Designing a minibinder against bacterial NADPH-dependent 7-cyano-7-deazaguanine reductase

Target sequence: MAEYEFKSLGKTTRAPSRELETFPTPPSVTKVVLESDEVTSLCPVTGQPDWETVRIEFEPGNLCIESKSLKLYLWSFREEGVFCEALAARIAKDVFDAIKPKSVAVSITQKPRGGITISAEARLPKIV

Starting binder, 71 residues: GRRLYDLSSEEYLRMSFDDYRRLAEEQARSRKDVLYFMDRAWDAALRRGASRAYRRRLLRAFWEYIDEHFL

Co-folded model of the target and the binder:
């Protein structure tokens, strides 16, 4: 089992980061769900903050996502002007590339402004 | 309940930039508290007709606060 150096653990760095840290999948783990309701990005049109609940669900292969690095990763979008749909796709791709899971699904729900609730889901591999 | 959650929209409209930060220092106990306060302060700034530059500085002040205390 390879020992991982966790960049965001045991360090004094307090900056958001796009790096996703990983660790070997423990025996018998077949599904992992990670969820945060403290995610922020910006409306690409108005610049107003969007508040998101992000749910990431994956069937691991050899690697799992380290949760403290995920926190910093998700917080790194706070200054990005991005639509909910694009953000879901971005996170799914980044997780897929980082851990090469059997599957990943990312669901994002934005806090409504003006009475519309937006939810978007991205999956990899794509269902054809 | 906590004073941060008791403030009305009118009270937020009367607050200065330093008032927002000071209230967070006194009242916020979690990242979610700061995000709630930031949302209310953003809305108040928009209703007041604050510039885009001011509103961006407001967000950055709250993000810096979170990074310092709750990241």
């Amino acid at each position: 089992m390879a020992e991982y150096e966790f960049k965001s653990l045991g360090k004094t760095t307090r900056a958001p980061s796009r790096e996703l840290e990983t660790f070997p999948t423990p025996p018998s783990v077949t599904k992992v769900v990670l969820e945060s309701d403290e995610v922020t990005s910006l409306c690409p049109v108005t610049g107003q903050p969007d508040w998101e609940t992000v749910r990431i669900e994956f069937e691991p292969g050899n690697l799992c996502i380290e949760s403290k690095s995920l926190k910093l990763y998700l917080w790194s979008f706070r200054e990005e002007g991005v639509f909910c749909e694009a953000l879901a796709a971005r996170i799914a791709k980044d997780v897929f590339d980082a851990i090469k899971p059997k599957s990943v699904a990312v669901s994002i729900t934005q806090k409504p402004r003006g009475g519309i609730t937006i939810s978007a889901e991205a999956r990899l591999p794509k269902i054809v | 309940g906590r004073r941060l959650y008791d403030l009305s929209s009118e009270e937020y409209l009367r607050m200065s930039f330093d008032d927002y930060r000071r209230l967070a220092e006194e009242q916020a106990r979690s990242r979610k508290d700061v995000l709630y306060f930031m949302d209310r302060a953003w809305d108040a700034a928009l209703r007041r007709g604050a510039s885009r530059a001011y509103r961006r500085r407001l967000l950055r002040a709250f993000w810096e606060y979170i990074d310092e205390h709750f990241l």

The site on the target included helix residues Lys71, Leu72, Trp75 and Arg78, strand residues Thr40, Leu42 and Gly47 through Trp51, and loop residues such as Arg14, Ala15, Asp37, Glu38, Glu79, Lys111 and Arg113. The binder faced it with helices 3 and 4 and its last residue. All structures and outcomes here were computed, and none was confirmed by experiment. Each variant made swaps in the baseline, the best binder up to that point, and was compared with it.

1. R56V, L59F and D67R changed helix 4, where Arg56 grazed target Leu42 and Glu79, Leu59 rested on target Pro49, and Asp67 hydrogen-bonded to target Trp75 and paired with Arg78. The variant was predicted to be a much weaker binder and was dropped. No reliable binding mode emerged. A positive charge facing target Arg78 was one plausible cause, though the swaps could not be separated.

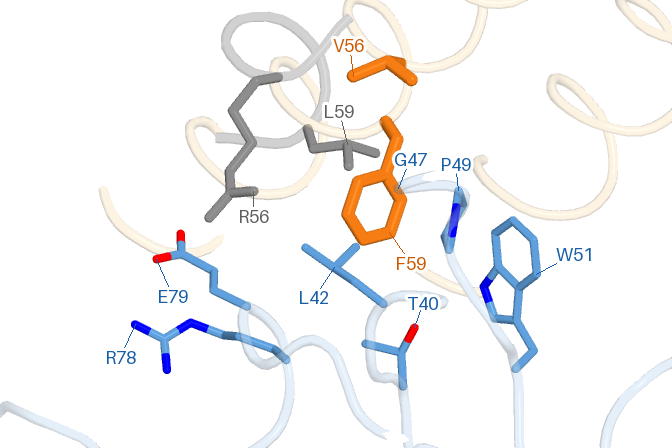
L59F and R56V near target Leu42, Pro49 and Glu79, with old side chains gray, new ones orange and target residues blue. Only one of the repeated predictions is pictured each time, with dashes for its possible hydrogen bonds; the text goes by what most predictions agree on, which may be fewer bonds.

2. D39S replaced a helix 3 aspartate that touched target Trp51 and formed salt bridges with Lys111 and Arg113. Predicted affinity hardly moved, so the baseline stayed. Serine kept only the Trp51 contact, suggesting that those salt bridges had contributed little overall.

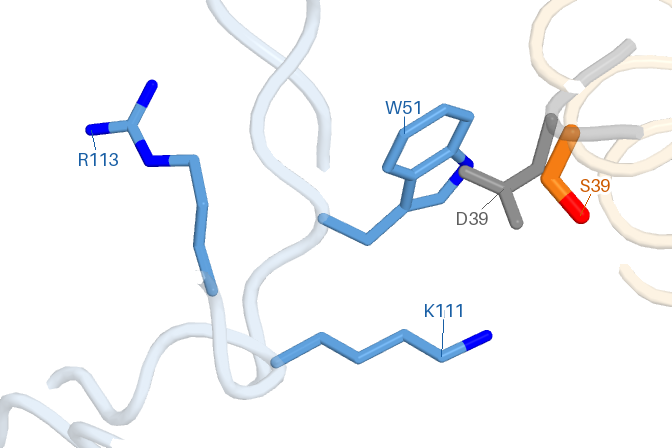
D39S with target Trp51, Lys111 and Arg113.

3. R31V replaced a helix 3 arginine that lay against target Glu38 and Trp75, holding Glu38 by a salt bridge and a hydrogen bond to its backbone. The swap was predicted to enhance affinity greatly and became the baseline. Valine simply touched Glu38, but binder Lys32 gained a backbone hydrogen bond with that residue, and binder Leu35 and Tyr36 reached target Thr40 and Trp51, respectively. Removing the long side chain probably let the helix seat better.

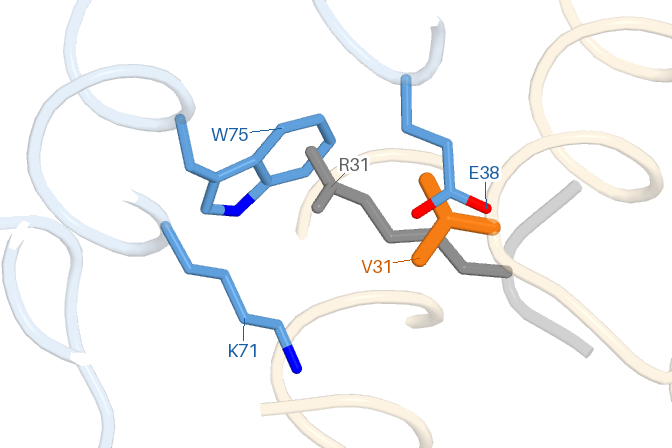
R31V with target Glu38, Lys71 and Trp75.

4. L35R, L59A and L71V replaced three leucines. Leu35 sat among target Glu38, Thr40, Trp51 and Trp75, Leu59 met target Pro49, and the terminal Leu71 touched target Arg14, Ala15, Leu72 and Trp75. This was a far weaker binder in the prediction and was discarded. The complex could not be modelled reliably, perhaps because one greasy contact had acquired a charge while two others shrank.

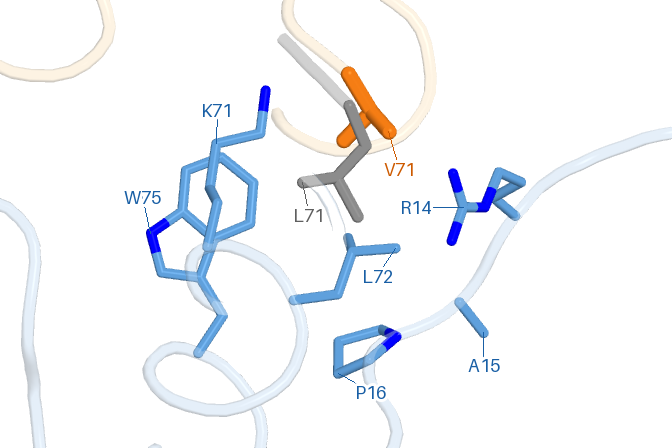
L71V with target Arg14, Ala15, Leu72 and Trp75.

5. W42M replaced the helix 3 tryptophan covering target Gly47, Gln48 and Pro49. Computed affinity moved downward, and tryptophan stayed. Methionine kept Gln48 and Pro49 and added a backbone hydrogen bond, but lost Gly47, while binder Lys32 and Leu35 also lost contacts. A broad ring likely suited this stretch better than a flexible chain.

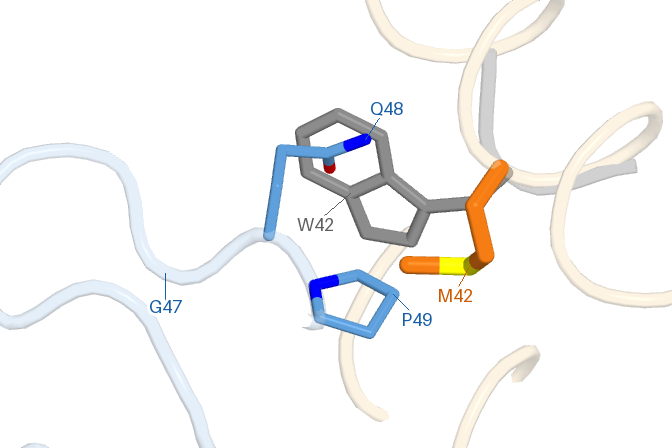
W42M with target Gly47, Gln48 and Pro49.

6. L71I changed the terminal leucine, which touched target Arg14, Ala15, Leu72 and Trp75 and made a backbone hydrogen bond with Arg14. It was predicted to reduce affinity and was not kept. Isoleucine lost Ala15 and the hydrogen bond. The two side chains are equal in size, so branching close to the backbone was the likely problem.

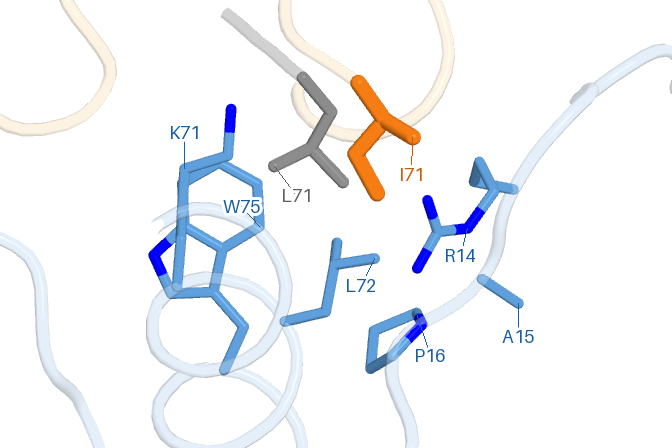
L71I with target Arg14, Ala15, Leu72 and Trp75.

7. R60K, I66M and F70D altered helix 4, where Arg60 paired with target Glu79, Ile66 leaned on target Trp75, and Phe70 made a backbone hydrogen bond with target Lys71. The variant was modelled as a much weaker binder and was set aside. Lys60 and Met66 kept their partners, but Asp70 only brushed target Arg14, and binder Asp67 lost its hydrogen bond to Trp75. Trading a ring for a charge at 70 may have unsettled the helix end, though it was never tested alone.

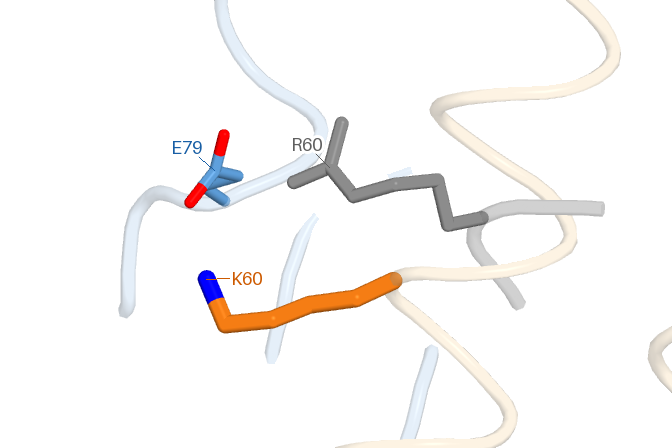
R60K with target Glu79.

8. L13A and D39H changed a helix 1 leucine with no lasting target contact and the aspartate that now paired only with target Arg113. Predicted affinity rose, and both swaps entered the baseline. Ala13 remained out of contact, while His39 lay against target Pro49, Asp50 and Trp51 and hydrogen-bonded to Arg113. A ring able to both pack and hydrogen-bond was the likelier explanation, although L13A could have contributed.

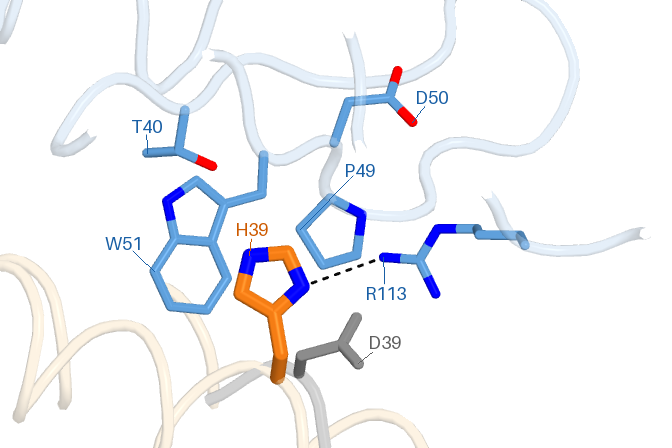
D39H with target Pro49, Asp50, Trp51 and Arg113.

9. H39D, W63F and L71V replaced that histidine, the helix 4 tryptophan against target Trp75, Arg78 and Glu79, and the leucine against target Arg14, Ala15, Leu72 and Trp75. The set was predicted to reduce affinity sharply and was dropped. Asp39 had only a salt bridge to Arg113 and Val71 touched only Trp75, whereas Phe63 kept its partners and added target Thr40. Lost packing at 39 and 71 seemed the likeliest cause.

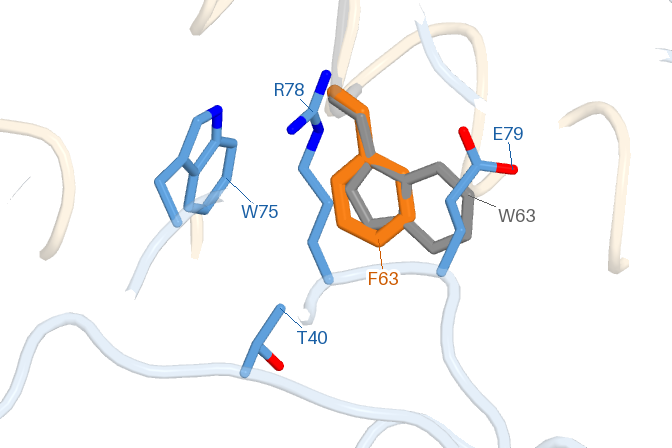
W63F with target Thr40, Trp75, Arg78 and Glu79, with the old binder laid onto the new pose.

10. L35M, R56Q and L71Y changed the leucine among target Glu38, Thr40, Trp51 and Trp75, an arginine now paired with target Glu79, and the terminal leucine spanning target Arg14, Ala15, Leu72 and Trp75. The prediction was an about equally effective binder, so the baseline stood. Met35 kept Glu38 and Trp51, Gln56 lost contact, and Tyr71 lay on target Lys71, Leu72 and Trp75. Sizeable side chains at 35 and 71 may have supplied enough packing, or the effects may have cancelled.

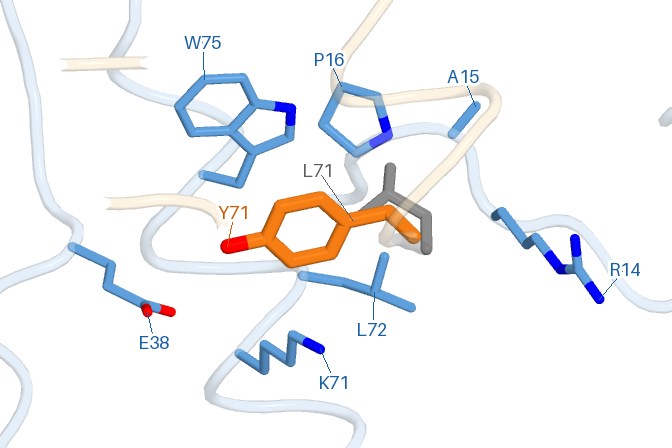
L71Y with target Arg14, Lys71, Leu72 and Trp75.

11. Y36E, F37L and W63F replaced a tyrosine on target Trp51, a phenylalanine with no stable target contact, and the tryptophan against target Trp75, Arg78 and Glu79. Modelled affinity moved upward, and all three were carried forward. Glu36 kept Trp51 and gained a salt bridge with target Lys111, Leu37 stayed out of contact, and Phe63 added target Thr40. Binder Met38 also reached target Pro49. The charge pair and the smaller ring could each have helped.

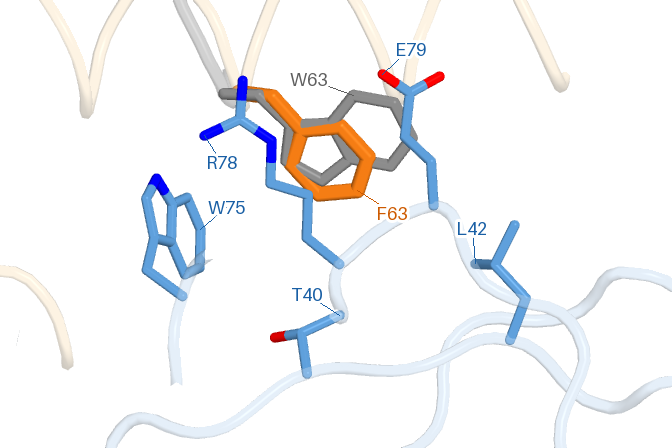
W63F with target Thr40, Leu42, Trp75, Arg78 and Glu79.

12. M38E and D43E changed two helix 3 residues, the methionine on target Pro49 and an aspartate paired with target Arg113. They were predicted to cut affinity heavily and were discarded. Glu38 of the binder paired with target Arg78, and Glu43 kept Arg113 while touching Pro49. However, the binder shifted, losing contacts from its Glu36, His39 and Leu59. The new charge pair may have pulled it out of a better packed position.

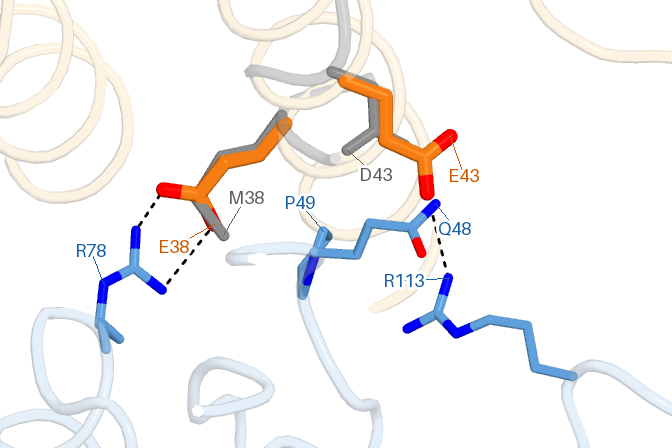
D43E and M38E with target Gln48, Pro49, Arg78 and Arg113, with the old binder laid onto the new pose.

13. H39D and F63W restored two starting residues, removing the histidine against target Pro49, Trp51 and Arg113 and the phenylalanine against target Thr40, Trp75, Arg78 and Glu79. The result was a weaker binder in the prediction and was not kept. Asp39 traded packing for salt bridges with target Lys111 and Arg113, and Trp63 touched target Leu42 instead of Thr40. This fitted the idea that packing at 39 mattered more than charge, without isolating it.

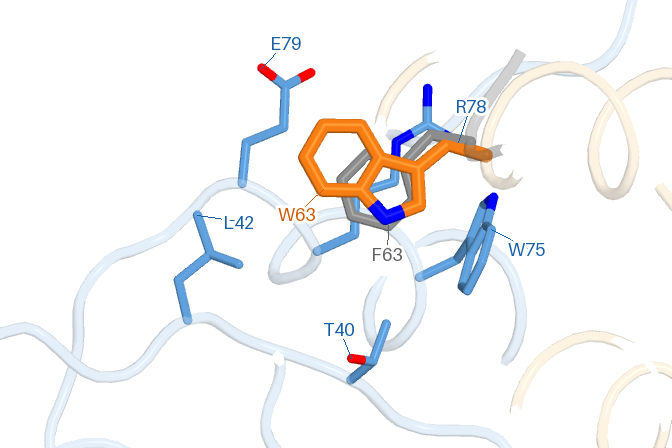
F63W with target Thr40, Leu42, Trp75, Arg78 and Glu79.

14. A24L enlarged a helix 2 alanine that had no regular contact with the target. Computed affinity stayed about level, and alanine was retained. Leucine made no lasting contact either, probably because it sat too far from the site.

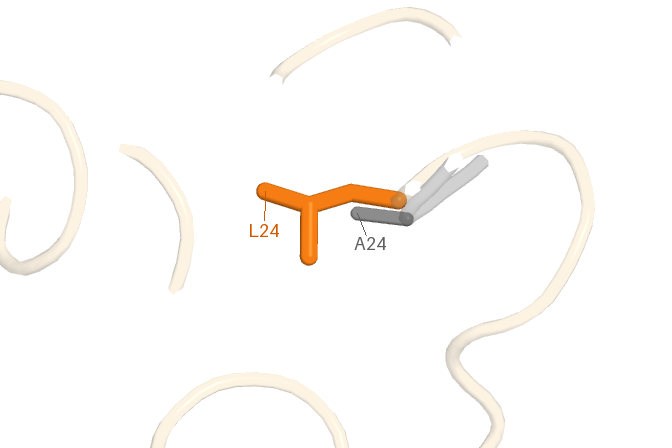
A24L, with no target residue near enough to draw.

15. E64R reversed the charge of a helix 4 glutamate with no consistent target partner. It was predicted to preserve affinity, leaving the baseline unchanged. Arginine found no partner either, suggesting that charge here mattered little.

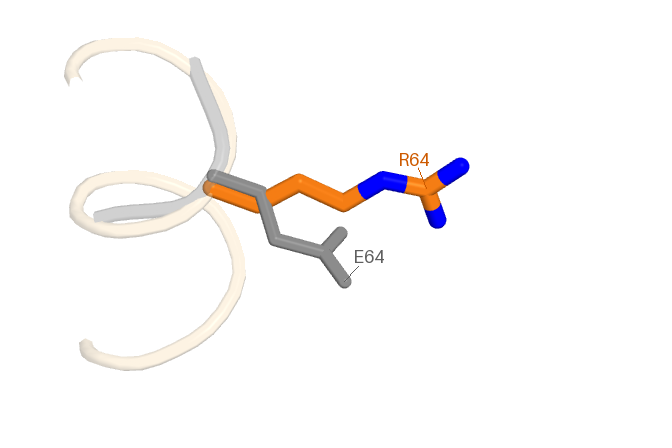
E64R, with no target residue within drawing range.

16. K32R and L35A changed the lysine that paired with target Asp37 and touched Glu38 and Trp51, and the leucine against target Glu38, Trp51 and Trp75. The variant was expected to bind more weakly and was dropped. Arg32 reproduced the lysine's contacts, but Ala35 reached only Trp51. Lost bulk between the two target tryptophans was the more likely cause.

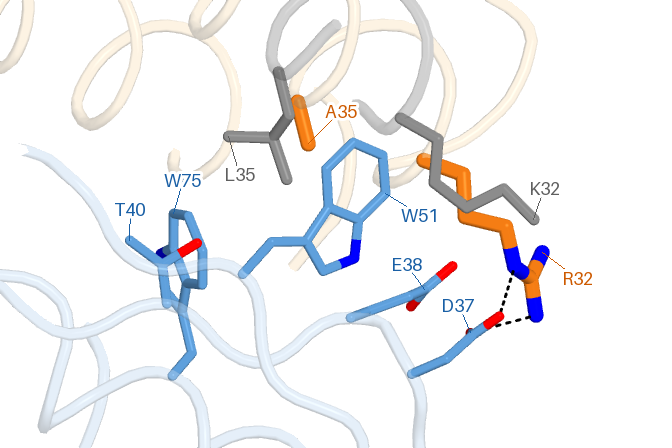
K32R and L35A with target Asp37, Glu38, Trp51 and Trp75.

17. V31L, L59A and F63L replaced the valine on target Glu38, the leucine on target Pro49, and the phenylalanine against target Thr40, Trp75, Arg78 and Glu79. Predicted affinity fell, and the baseline held. Leu31 added Trp75, but Ala59 scarcely reached Pro49, and Leu63 lost Thr40 and Glu79. Thinner packing along helix 4 probably outweighed the added contact.

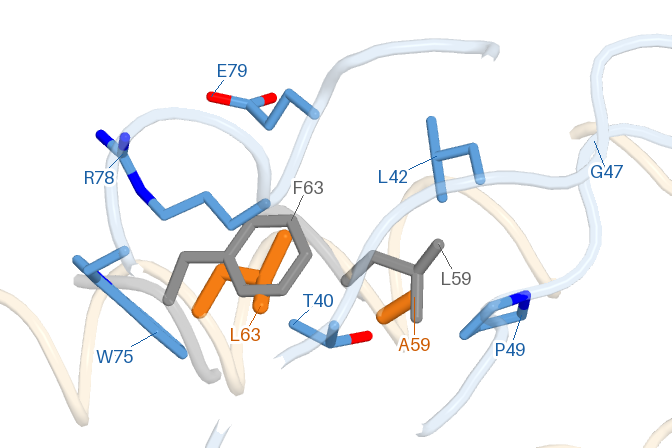
F63L and L59A with target Thr40, Pro49, Trp75, Arg78 and Glu79.

18. L35V, F63Y and D67E changed the leucine against target Glu38, Trp51 and Trp75, the same phenylalanine, and the aspartate bonded to target Trp75 and Arg78. They were predicted to reduce affinity and were left out. Val35 reached only Trp51, Tyr63 lost target Thr40 but hydrogen-bonded to the Arg78 backbone, and Glu67 kept both bonds. As with alanine, a short side chain at 35 was a reasonable suspect.

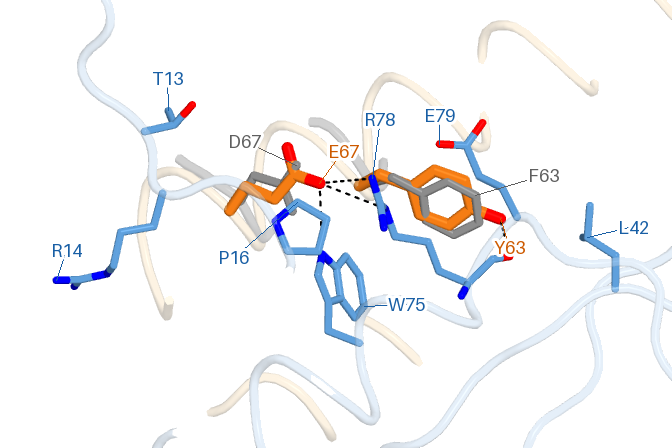
F63Y and D67E with target Leu42, Trp75, Arg78 and Glu79.

19. K32N and D67Y replaced the lysine paired with target Asp37 and the aspartate bonded to target Trp75 and Arg78. This was modelled as a weaker binder and was not adopted. Asn32 hydrogen-bonded to Asp37 and still touched target Trp51, while Tyr67 only skimmed Trp75. Both salt bridges were gone, and binder Leu35 and Leu71 lost packing, so either swap could have loosened the interface.

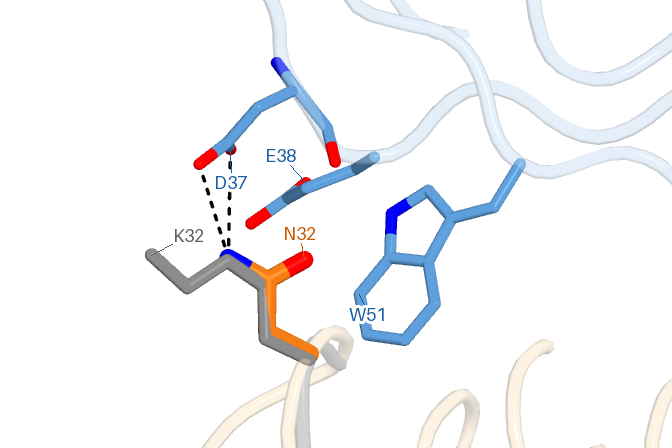
K32N with target Asp37, Glu38 and Trp51, with the old binder laid onto the new pose.

The best design was variant 11, carrying L13A, R31V, Y36E, F37L, D39H and W63F. It had a confidently modelled interface and was predicted to bind far better than the start.

Final sequence: GRRLYDLSSEEYARMSFDDYRRLAEEQARSVKDVLELMHRAWDAALRRGASRAYRRRLLRAFFEYIDEHFL

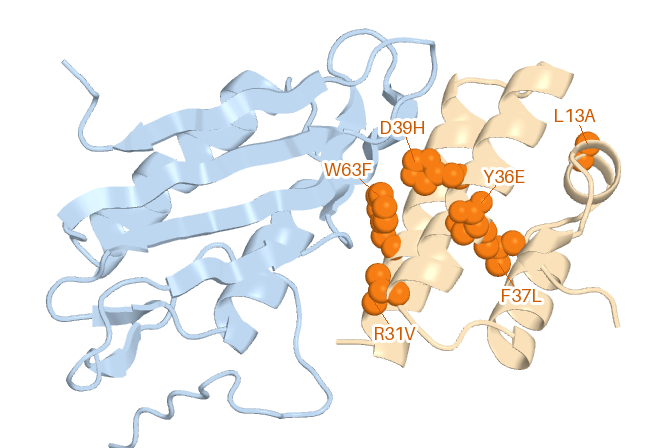
The final complex, with the target pale blue, the binder pale orange and side chains that differ from the start as orange spheres.

For this target, the predictions favored close packing around its Pro49, Trp51 and Trp75. On binder helix 3, that meant a compact valine at 31, a leucine-sized hydrophobic residue at 35, methionine at 38, histidine at 39 and tryptophan at 42. On helix 4 and the tail, it meant leucine at 59, an aromatic ring at 63 (phenylalanine in the best design) and leucine at 71, where tyrosine also appeared tolerable. Around this core, binder Lys32, Glu36, Arg60 and Asp67 complemented target Asp37, Lys111, Glu79 and Arg78, respectively.

The predictions argued against arginine at 31, methionine at 42 and isoleucine at 71, each compared through a single swap. With less certainty, because the swaps came in groups, they also disfavored short side chains at 35, 59 and 71, a positive charge at 35, acids at 38 and 70, and loss of the acid at 67. A salt bridge was no guarantee of better predicted binding, especially when it came at the expense of packing.